# Design review: an antibody Fv against a cyclophilin TM1367-like domain

The surface this antibody covers is made mostly of loops, with a few strand residues and a short helix alongside. It presents acidic side chains, a tryptophan and nonpolar patches of proline, alanine and leucine. It belongs to a cyclophilin TM1367-like domain-containing protein from Pseudomonadota.

Target sequence: MRKLKISVGKVHLEVELLDTPTADAIYAAAPFESRAATWDGEVYFTIPVKAEREADARAVVELGELAYRVEGEAVVIAFAPTPASVGDEIRLAAPENIWAKGPVEPHAMLKIEPGELVKVEPVSA

Starting Fv: VH: EVQLVESGGGLVQPKGSLKLSCAASGFPGLPPSMNWVRQAPGKGLEWVARIIKLYGDSATYYADSVKDRFTISRDDSQSMLYLQMNNLKTEDTAMYYCVRLGVLVSDKNVGLVLDYWGQGTLVTVSA VL: DIQMTQSTSSLSASLGDRVTISCRASQDIDNQLNWYQQKPDGTVKVLIYYASSLQSGVPSRFSGSGSGTDYSLTISNLEQEDIATYFCQQYYDRPWTFGGGTKLEIK

In silico complex, binder last:
């Protein structure tokens, strides 16, 4: 199982990659840096990866699933209901590629400020 | 038909208190991100407060001009948004709008917009 | 706080005209700008989001442009129903702020 370490300021998570074209592209591009942006219920950051929307892209996700937003070439970590959500669901603005899973903690994510440094790096043995 | 209907406005003296309500109907529940925006007579629009839904909790944000005096809250079971206004000042005189934050998507762009607005409720703070 | 400046507070034009309303941010807001229309009865709706994307149901005579700190709303083929006050609004950083508004009147 391929793994990446994602650091956003003081928040660190180790994510397990799914077997998808998007996951392959992101793994091949690591390591790289970015800067965080935030929306209600989301932390996201642009990445040096261009990928097409996959046939099984989803708008409604589970906590811990990481998405790639085709429209912004960005990783999206949704951790709570968003402005697009109904009830308690976690809903992205559009169907996007799910490429990894990790232990996302909502209150830690809420504390991330726009502009915080993001690092994405392979996990060594 | 979706509607946001504000109520609870009125005349109040400085240092007084008032609680505004907003009833949401036609939505599949109170939207996760709700806002209050105000407009003083003859002036422009000013964002006042926002509340977003979290797992078992909520997060709130305030304009500096109202911080520590106003409290935004929500009751999801009743589809209601509230604004408790304490220690009111004459500069708080305004029409208060209940507003949903929505997400819009085009081919290449995603945006956050204040897309549904109530008709407003007037608050007048006068000695 | 990011200040949003609409230098023109009111504007008069004739039916069929093209008008342009300007909005300047005190810093780069990376196209995170919306345009709203407030009708005389107080009702507000969004026209343009993300600087240039047209909201569903809004006539194509409305368009948005700009980047960085300078943004514009253009109304072509001005119609009677376009009598309103127009506000820009940034959502780049908290607090979210509006321009002072531009009141449009038809001669």
């Amino acid at each position: 199982m391929r793994k990446l370490k994602i650091s956003v300021g003081k928040v660190h998570l180790e994510v397990e990659l799914l077997d998808t074209p998007t996951a392959d592209a992101i793994y091949a591009a690591a390591p790289f840096e970015s800067r965080a942006a935030t929306w209600d219920g989301e932390v996201y950051f642009t990445i040096p990866v261009k990928a097409e929307r996959e046939a099984d892209a989803r708008a409604v996700v589970e906590l811990g699933e990481l998405a790639y937003r085709v429209e912004g070439e960005a990783v999206v970590i949704a951790f709570a209901p968003t402005p697009a959500s109904v009830g308690d669901e976690i809903r992205l603005a559009a169907p996007e590629n799910i490429w990894a899973k990790g232990p996302v903690e909502p209150h830690a994510m809420l504390k991330i400020e726009p502009g915080e440094l993001v690092k994405v790096e392979p996990v060594s043995a | 038909e979706v509607q946001l209907v504000e109520s609870g406005g009125g005349l109040v003296q400085p240092k007084g208190s008032l609680k505004l309500s907003c009833a949401a109907s036609g939505f599949p529940g109170l939207p996760p991100s709700m806002n209050w925006v105000r407009q003083a007579p003859g002036k422009g629009l000013e964002w006042v407060a926002r509340i977003i839904k979290l797992y078992g909790d909520s997060a709130t944000y305030y304009a500096d001009s109202v911080k520590d005096r106003f409290t935004i809250s929500r009751d999801d079971s009743q589809s209601m948004l509230y604004l408790q206004m304490n220690n009111l000042k004459t500069e708080d005189t305004a029409m208060y709008y209940c507003v949903r934050l929505g997400v819009l998507v085009s081919d290449k762009n995603v945006g956050l917009v204040l897309d549904y607005w109530g008709q407003g409720t007037l608050v007048t703070v006068s000695a | 706080d990011i200040q949003m400046t609409q230098s023109t507070s009111s504007l008069s034009a004739s039916l069929g005209d093209r008008v342009t309303i300007s909005c300047r941010a005190s810093q780069d807001i990376d196209n995170q700008l919306n345009w709203y229309q407030q009708k005389p009865d107080g009702t507000v709706k969004v026209l343009i989001y993300y600087a240039s994307s047209l909201q569903s149901g809004v006539p194509s005579r409305f368009s948005g442009s700009g980047s960085g700190t300078d943004y514009s709303l253009t109304i072509s083929n001005l119609e009677q129903e376009d009598i309103a006050t127009y506000f820009c609004q940034q959502y780049y950083d908290r607090p979210w702020t509006f321009g002072g508004g531009t009141k449009l009147e038809i001669k």

All structures and effects on binding described here are computed, not measured. Antibody residues carry H: or L: for the heavy or light chain, target residues have no prefix, and numbering is sequential along each chain.

In the starting model, H:Ser33 and H:Arg50 engage Asp40, and H:Lys53 forms a salt bridge with Asp88. Nonpolar groups of CDR-H2 meet Leu63, Ile90 and Leu110, while CDR-H3 covers Trp39, Pro83 and Ala93. Each candidate is compared with its parent, the best design so far.

## The rim near Glu71

The substitution H:p.Lys108Asn, in CDR-H3, is predicted to weaken binding and is not kept. The lysine only grazes Glu71, and the asparagine candidate cannot be placed reliably on the target. Losing a positive charge near a glutamate might matter, but so marginal a contact does not establish a cause.

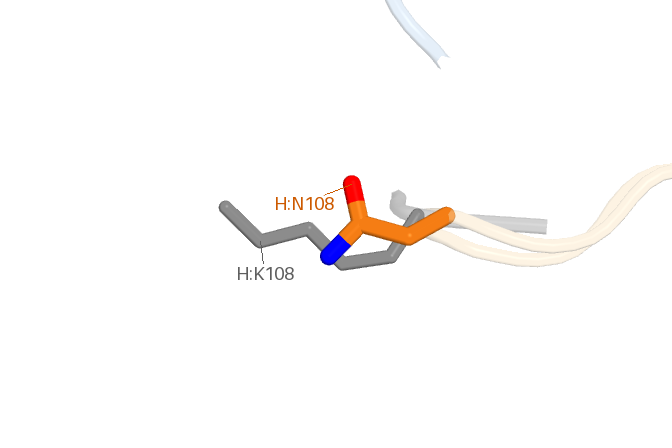
H:p.Lys108Asn, with the old side chain in gray and the new in orange; target residues, blue in close-ups, are too distant to be drawn here. Only one of the repeated predictions is pictured each time, with dashes for its possible hydrogen bonds; the text follows the consensus of the predictions, so the two can differ.

## Around Asp40

In CDR-H1, H:p.Ser33Tyr is predicted to impair binding. The serine hydrogen-bonds to Asp40, on a target loop, whereas the tyrosine candidate has no dependable bound model. Tyrosine also has a hydroxyl, but carries it much farther from the backbone on a bulky ring, which probably cannot reproduce the close approach. Serine stays.

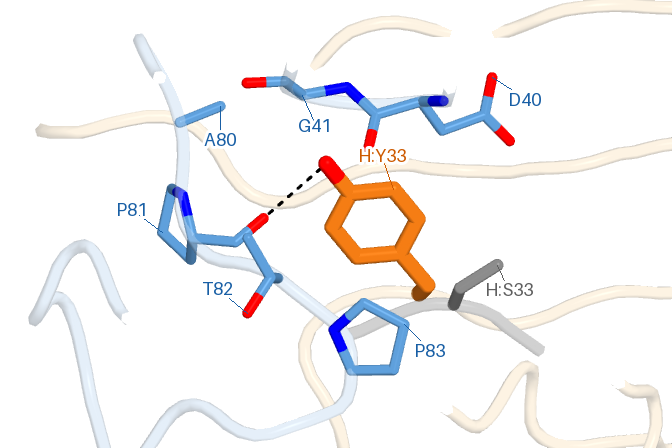
H:p.Ser33Tyr beside Asp40, Gly41 and the stretch from Ala80 to Pro83.

H:p.Ile52Lys, in CDR-H2, is predicted to weaken binding and is set aside. Isoleucine rests against Asp40; with lysine, the arrangement of the complex becomes uncertain. A positive charge looks complementary to an aspartate, but Asp40 already pairs with H:Arg50. Another cation may pay the cost of shedding water without finding a free partner.

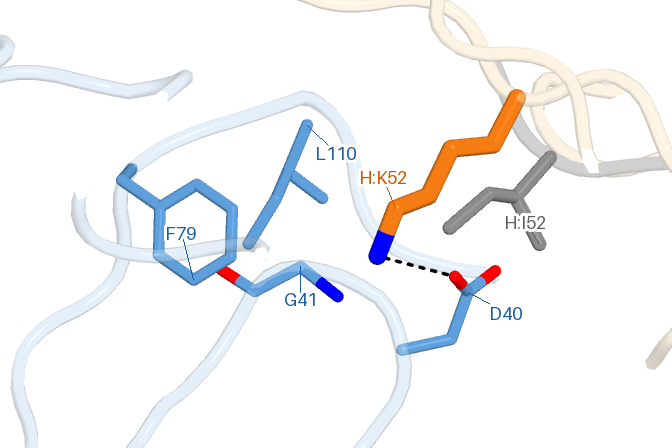
H:p.Ile52Lys with Asp40, Gly41, Phe79 and Leu110.

At the same position, H:p.Ile52Leu leaves predicted binding about the same. Leucine lies against Asp40 just as its isomer does and reaches no new partner. Moving the branch point appears to matter little when size and nonpolar character are preserved, and the parent retains isoleucine.

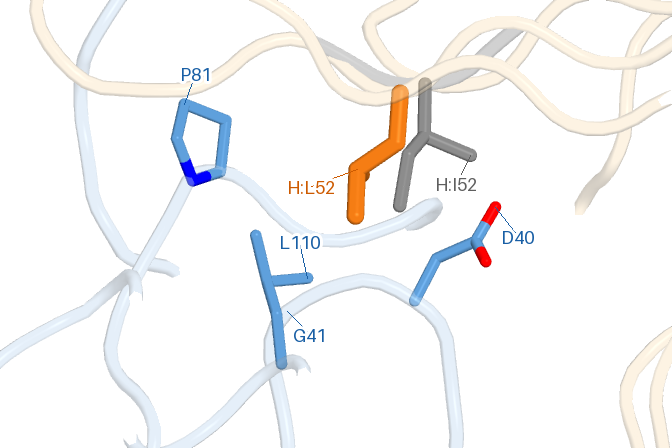
H:p.Ile52Leu with Asp40, Gly41, Pro81 and Leu110.

## The Leu63 patch

Farther along CDR-H2, H:p.Tyr55Leu is predicted to strengthen binding, and this candidate becomes the parent. Tyrosine contacts Leu63 and Ile90; leucine keeps Leu63 and trades Ile90 for Pro81. These partners are all nonpolar, so a compact aliphatic side chain may fit them better than a long, flat ring tipped with a hydroxyl.

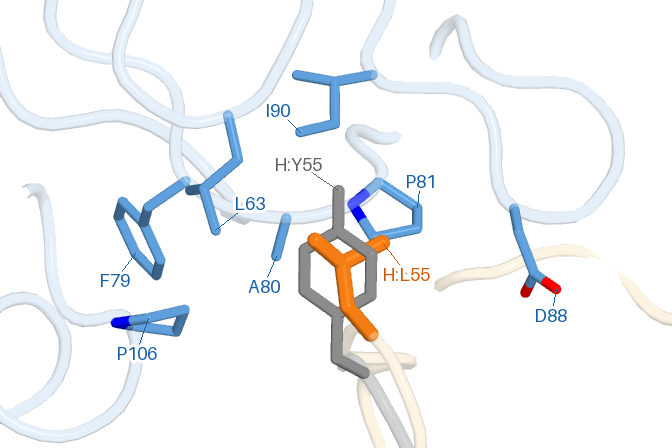
H:p.Tyr55Leu among Leu63, Phe79, Pro81, Ile90 and Pro106.

Shortening that residue with H:p.Leu55Ala is predicted to impair binding severely. Leucine spans Leu63 and Pro81, while the alanine candidate yields no trustworthy placement. A methyl group is probably too short to cover this patch, which suggests that the gain over tyrosine is not simply a matter of being smaller. Leucine is retained.

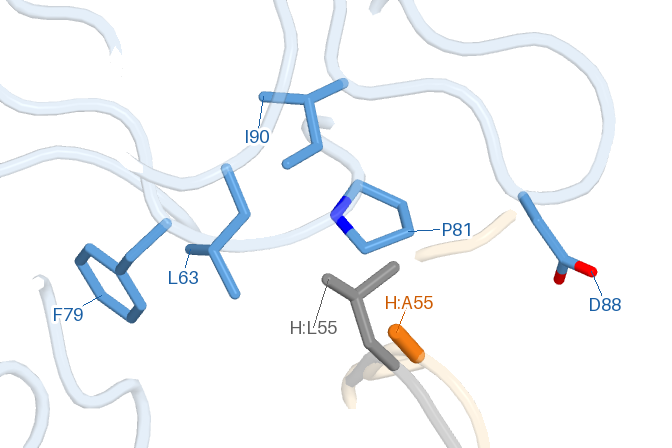
H:p.Leu55Ala among Leu63, Phe79, Pro81, Asp88 and Ile90.

## Beside Pro83

The CDR-H3 substitution H:p.Gly102His is predicted to weaken binding greatly and is dropped. Glycine makes only glancing contact with Pro83, and how the histidine candidate would sit is unresolved. The ring may crowd the target loop, or CDR-H3 may need a backbone shape that glycine adopts more easily. The contacts cannot separate these explanations.

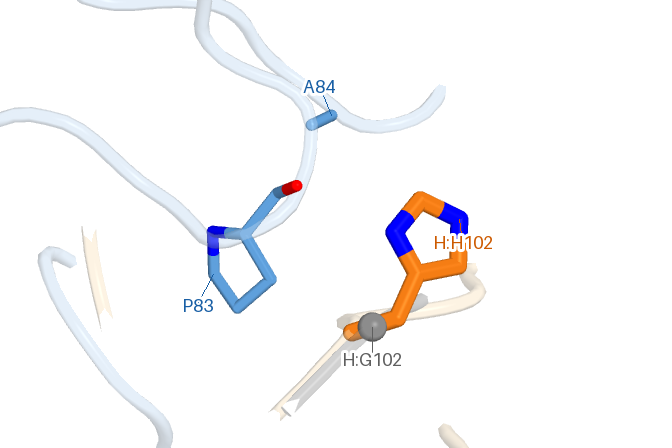
H:p.Gly102His laid onto the parent's pose, next to Pro83 and Ala84.

## The helix bearing His107 and Leu110

In CDR-L3, L:p.Arg94Phe is predicted to impair binding, so arginine remains. It lies at the fringe of Leu110 and Ile112, and the phenylalanine candidate gives no reliable complex. Nearby hydrophobic residues do not guarantee room for an aromatic ring; a flexible, charged side chain may suit this edge better.

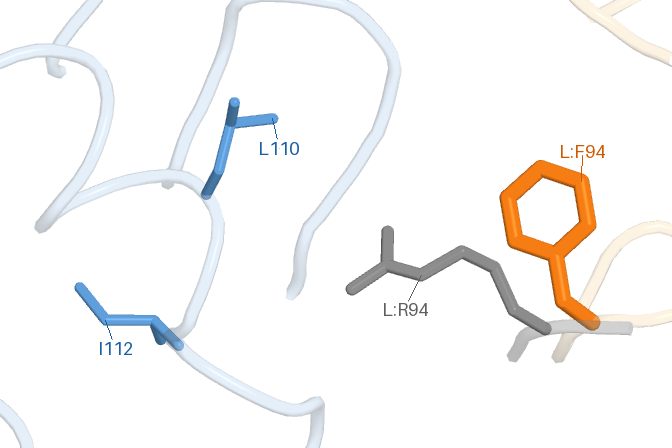
L:p.Arg94Phe near Leu110 and Ile112.

Predicted binding is essentially unchanged by H:p.Leu54Ile, in CDR-H2. Isoleucine preserves the contact with Leu110 and adds Ala80 and His107. However, H:Leu55 loses Pro81, and H:Asp57 loses its hydrogen bond to His107. The gains and losses plausibly cancel, and the substitution is not carried forward.

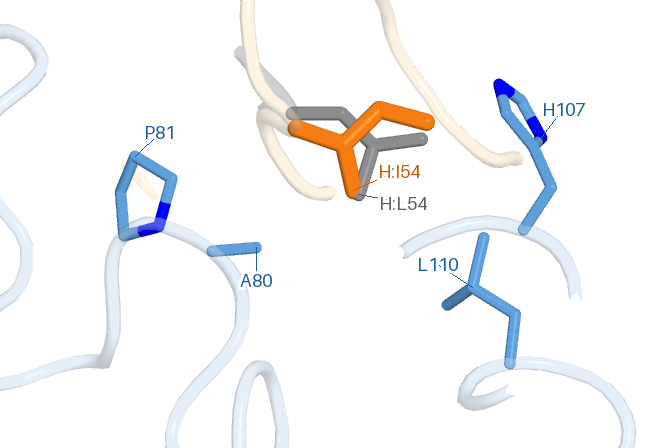
H:p.Leu54Ile with Ala80, Pro81, His107 and Leu110.

H:p.Ala59Val, also in CDR-H2, is predicted to improve binding and joins H:Leu55 in the parent. Both alanine and valine touch Leu110, but valine offers more nonpolar surface to this helical residue. Nearby, H:Leu54 gains Phe79 and His107, while the hydrogen bond from H:Asp57 to His107 disappears. Fuller hydrophobic packing seems to outweigh that loss.

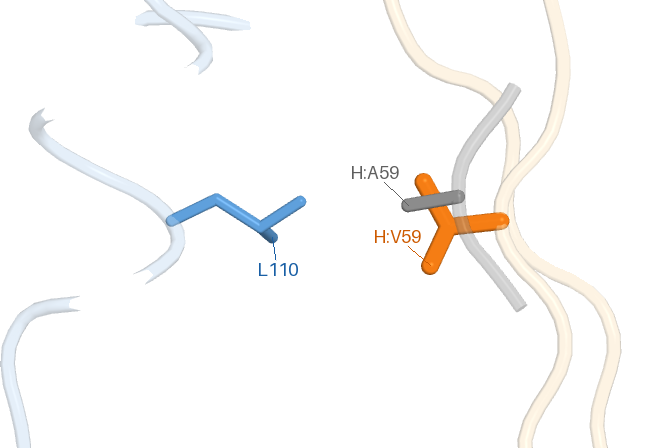
H:p.Ala59Val beside Leu110.

## Trp39, Asp40 and their neighbours

In CDR-H3, H:p.Val103Phe is predicted to weaken binding sharply. Valine sits among Trp39, Pro83, Ala84 and Ala93. Phenylalanine keeps all of these and adds Thr82, which H:Pro32 now touches too, so the contacts alone do not explain the result. One possibility is that valine already fills the space and the ring fits only with strain. Valine stays.

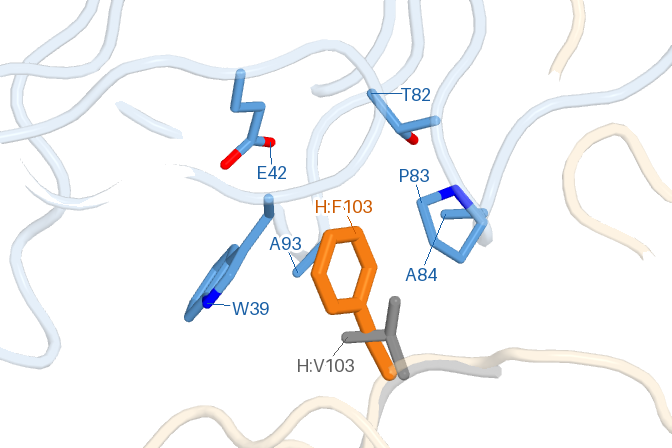
H:p.Val103Phe among Trp39, Thr82, Pro83, Ala84 and Ala93.

Back in CDR-H2, H:p.Ile52Phe is predicted to strengthen binding, giving a new parent. Isoleucine meets only Asp40, whereas phenylalanine extends from Asp40 to Leu110. In addition, H:Arg50 settles against Asp40, and L:Arg94 forms a salt bridge with Glu113. Taken with the lysine and leucine candidates, this suggests that the position favors an uncharged side chain large enough to bridge the loop and the helix.

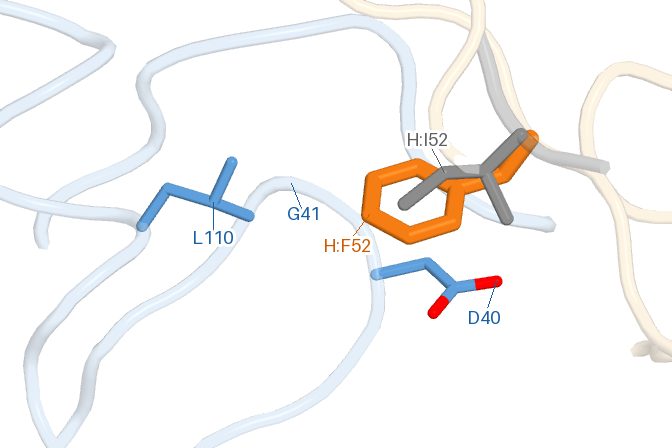
H:p.Ile52Phe with Asp40, Gly41 and Leu110.

The CDR-H3 candidate H:p.Leu112Met is predicted to bind about as well as the parent. Either side chain covers Trp39 and Pro83, although with methionine H:Arg50 loses its packing against Asp40. The site appears to accept a more flexible nonpolar residue of similar size without benefiting from it. Leucine is kept.

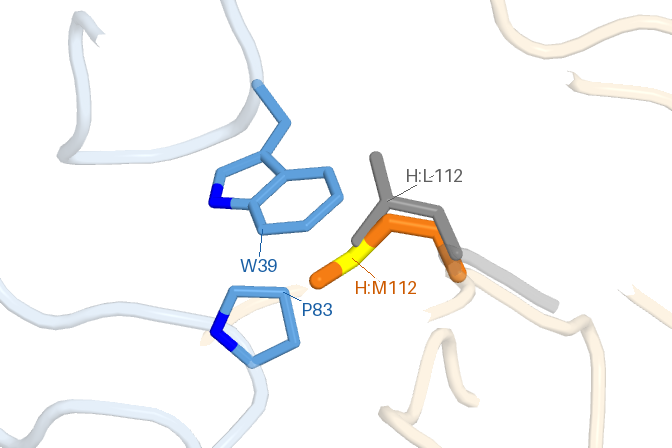
H:p.Leu112Met beside Trp39 and Pro83.

Adding a carbon nearby with H:p.Val110Ile is predicted to impair binding. Isoleucine retains valine's contacts with Trp39 and Arg69 and reaches Ala93, and H:Leu54 picks up His107. However, the backbone hydrogen bond between H:Lys108 and Gly72 is lost. The extra bulk may displace this part of CDR-H3, costing more than the added packing returns. The parent stands.

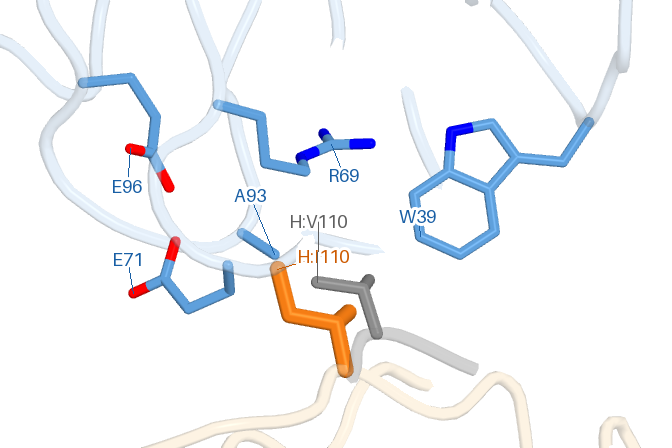
H:p.Val110Ile with Trp39, Arg69, Glu71, Ala93 and Glu96.

## The edges at Gly72 and Tyr44

Made on the present parent, H:p.Lys108Asn has little effect on predicted binding and is not adopted. The lysine's backbone now hydrogen-bonds to Gly72, while asparagine merely brushes Glu71 and Gly72; elsewhere, H:Leu54 gains His107. The contrast with the earlier result suggests that the substitution's effect depends on the rest of the design. It also cautions against blaming the H:p.Val110Ile outcome solely on the lost Gly72 bond.

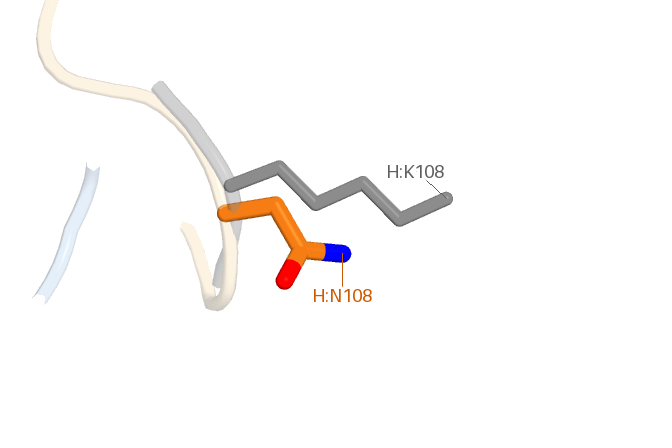
H:p.Lys108Asn, with no target residue near enough to be drawn.

In CDR-L1, L:p.Gln32Lys is predicted to leave binding much as it is. Glutamine and lysine both skim Ala37 and Tyr44, and the added charge finds no salt-bridge partner. In the heavy chain, H:Leu54 gains His107 and H:Arg50 loses its packing against Asp40. The position seems too peripheral for this exchange to matter, and glutamine remains.

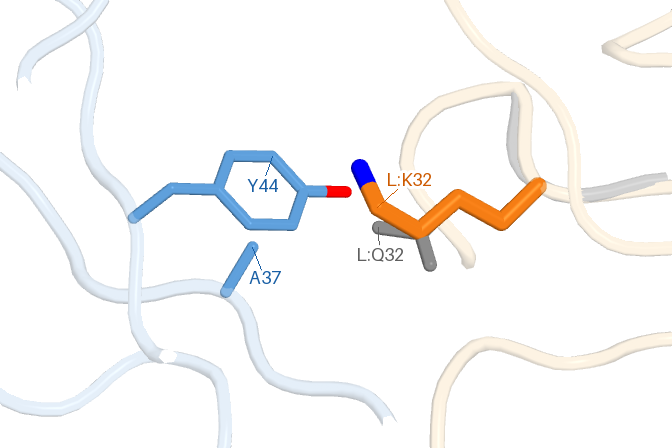
L:p.Gln32Lys near Ala37 and Tyr44.

## Between Leu63 and Pro106

With H:p.Leu55Ile, in CDR-H2, predicted binding holds roughly level. In this parent the leucine leans on Pro106; isoleucine contacts Leu63 instead, and H:Leu54 again gains His107. Exchanging one nonpolar partner for another appears to be an even trade, so leucine stays.

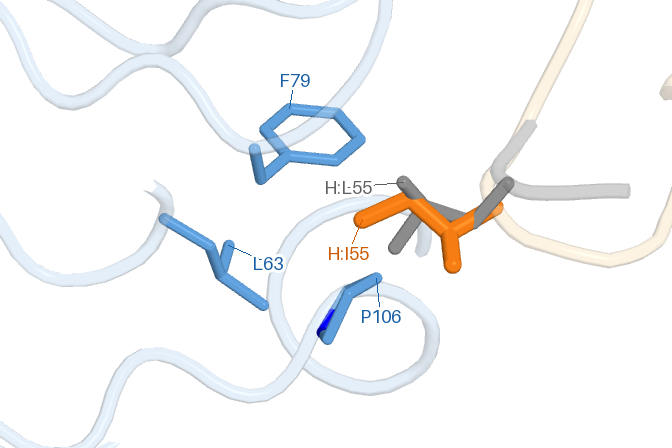
H:p.Leu55Ile with Leu63, Phe79 and Pro106.

## The interface as a whole

The best design is H:p.Ile52Phe/H:p.Tyr55Leu/H:p.Ala59Val, with every retained substitution in CDR-H2. It is predicted to bind far more strongly than the starting Fv, and its interface is modelled with moderate confidence.

Final Fv: VH: EVQLVESGGGLVQPKGSLKLSCAASGFPGLPPSMNWVRQAPGKGLEWVARIFKLLGDSVTYYADSVKDRFTISRDDSQSMLYLQMNNLKTEDTAMYYCVRLGVLVSDKNVGLVLDYWGQGTLVTVSA VL: DIQMTQSTSSLSASLGDRVTISCRASQDIDNQLNWYQQKPDGTVKVLIYYASSLQSGVPSRFSGSGSGTDYSLTISNLEQEDIATYFCQQYYDRPWTFGGGTKLEIK

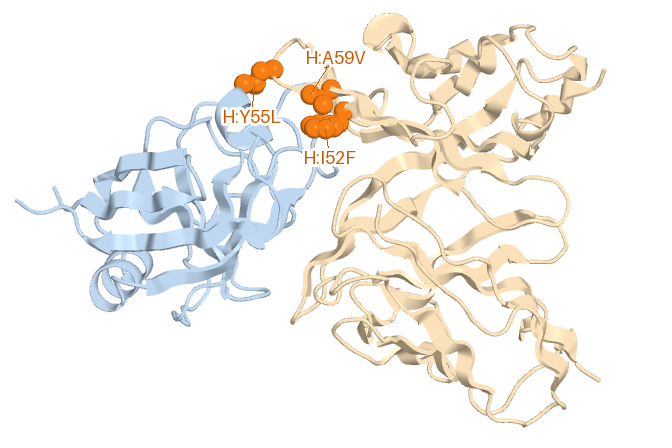
The final complex, with the target in pale blue, the Fv in pale orange and the side chains of H:p.Ile52Phe/H:p.Tyr55Leu/H:p.Ala59Val as orange spheres.

The predictions favor well-fitted nonpolar side chains around a few polar anchors. Asp40 takes a small hydrogen-bonding residue at H:Ser33 and a cation at H:Arg50. Salt bridges also join H:Lys53 to Asp88 and L:Arg94 to Glu113, though no candidate tests H:Arg50 or H:Lys53. In CDR-H2, the favored choices are aromatic H:Phe52 between Asp40 and Leu110, branched H:Val59 against Leu110, and leucine or isoleucine at heavy positions 54 and 55.

Over Trp39, Pro83 and Ala93, the models prefer CDR-H3 at its existing size: H:Gly102, compact H:Val103 and H:Val110, and leucine or methionine at heavy position 112. They argue against enlarging that glycine or those valines, even where contacts are added. They also disfavor tyrosine at heavy position 33, lysine at heavy position 52, alanine at heavy position 55 and phenylalanine in place of L:Arg94.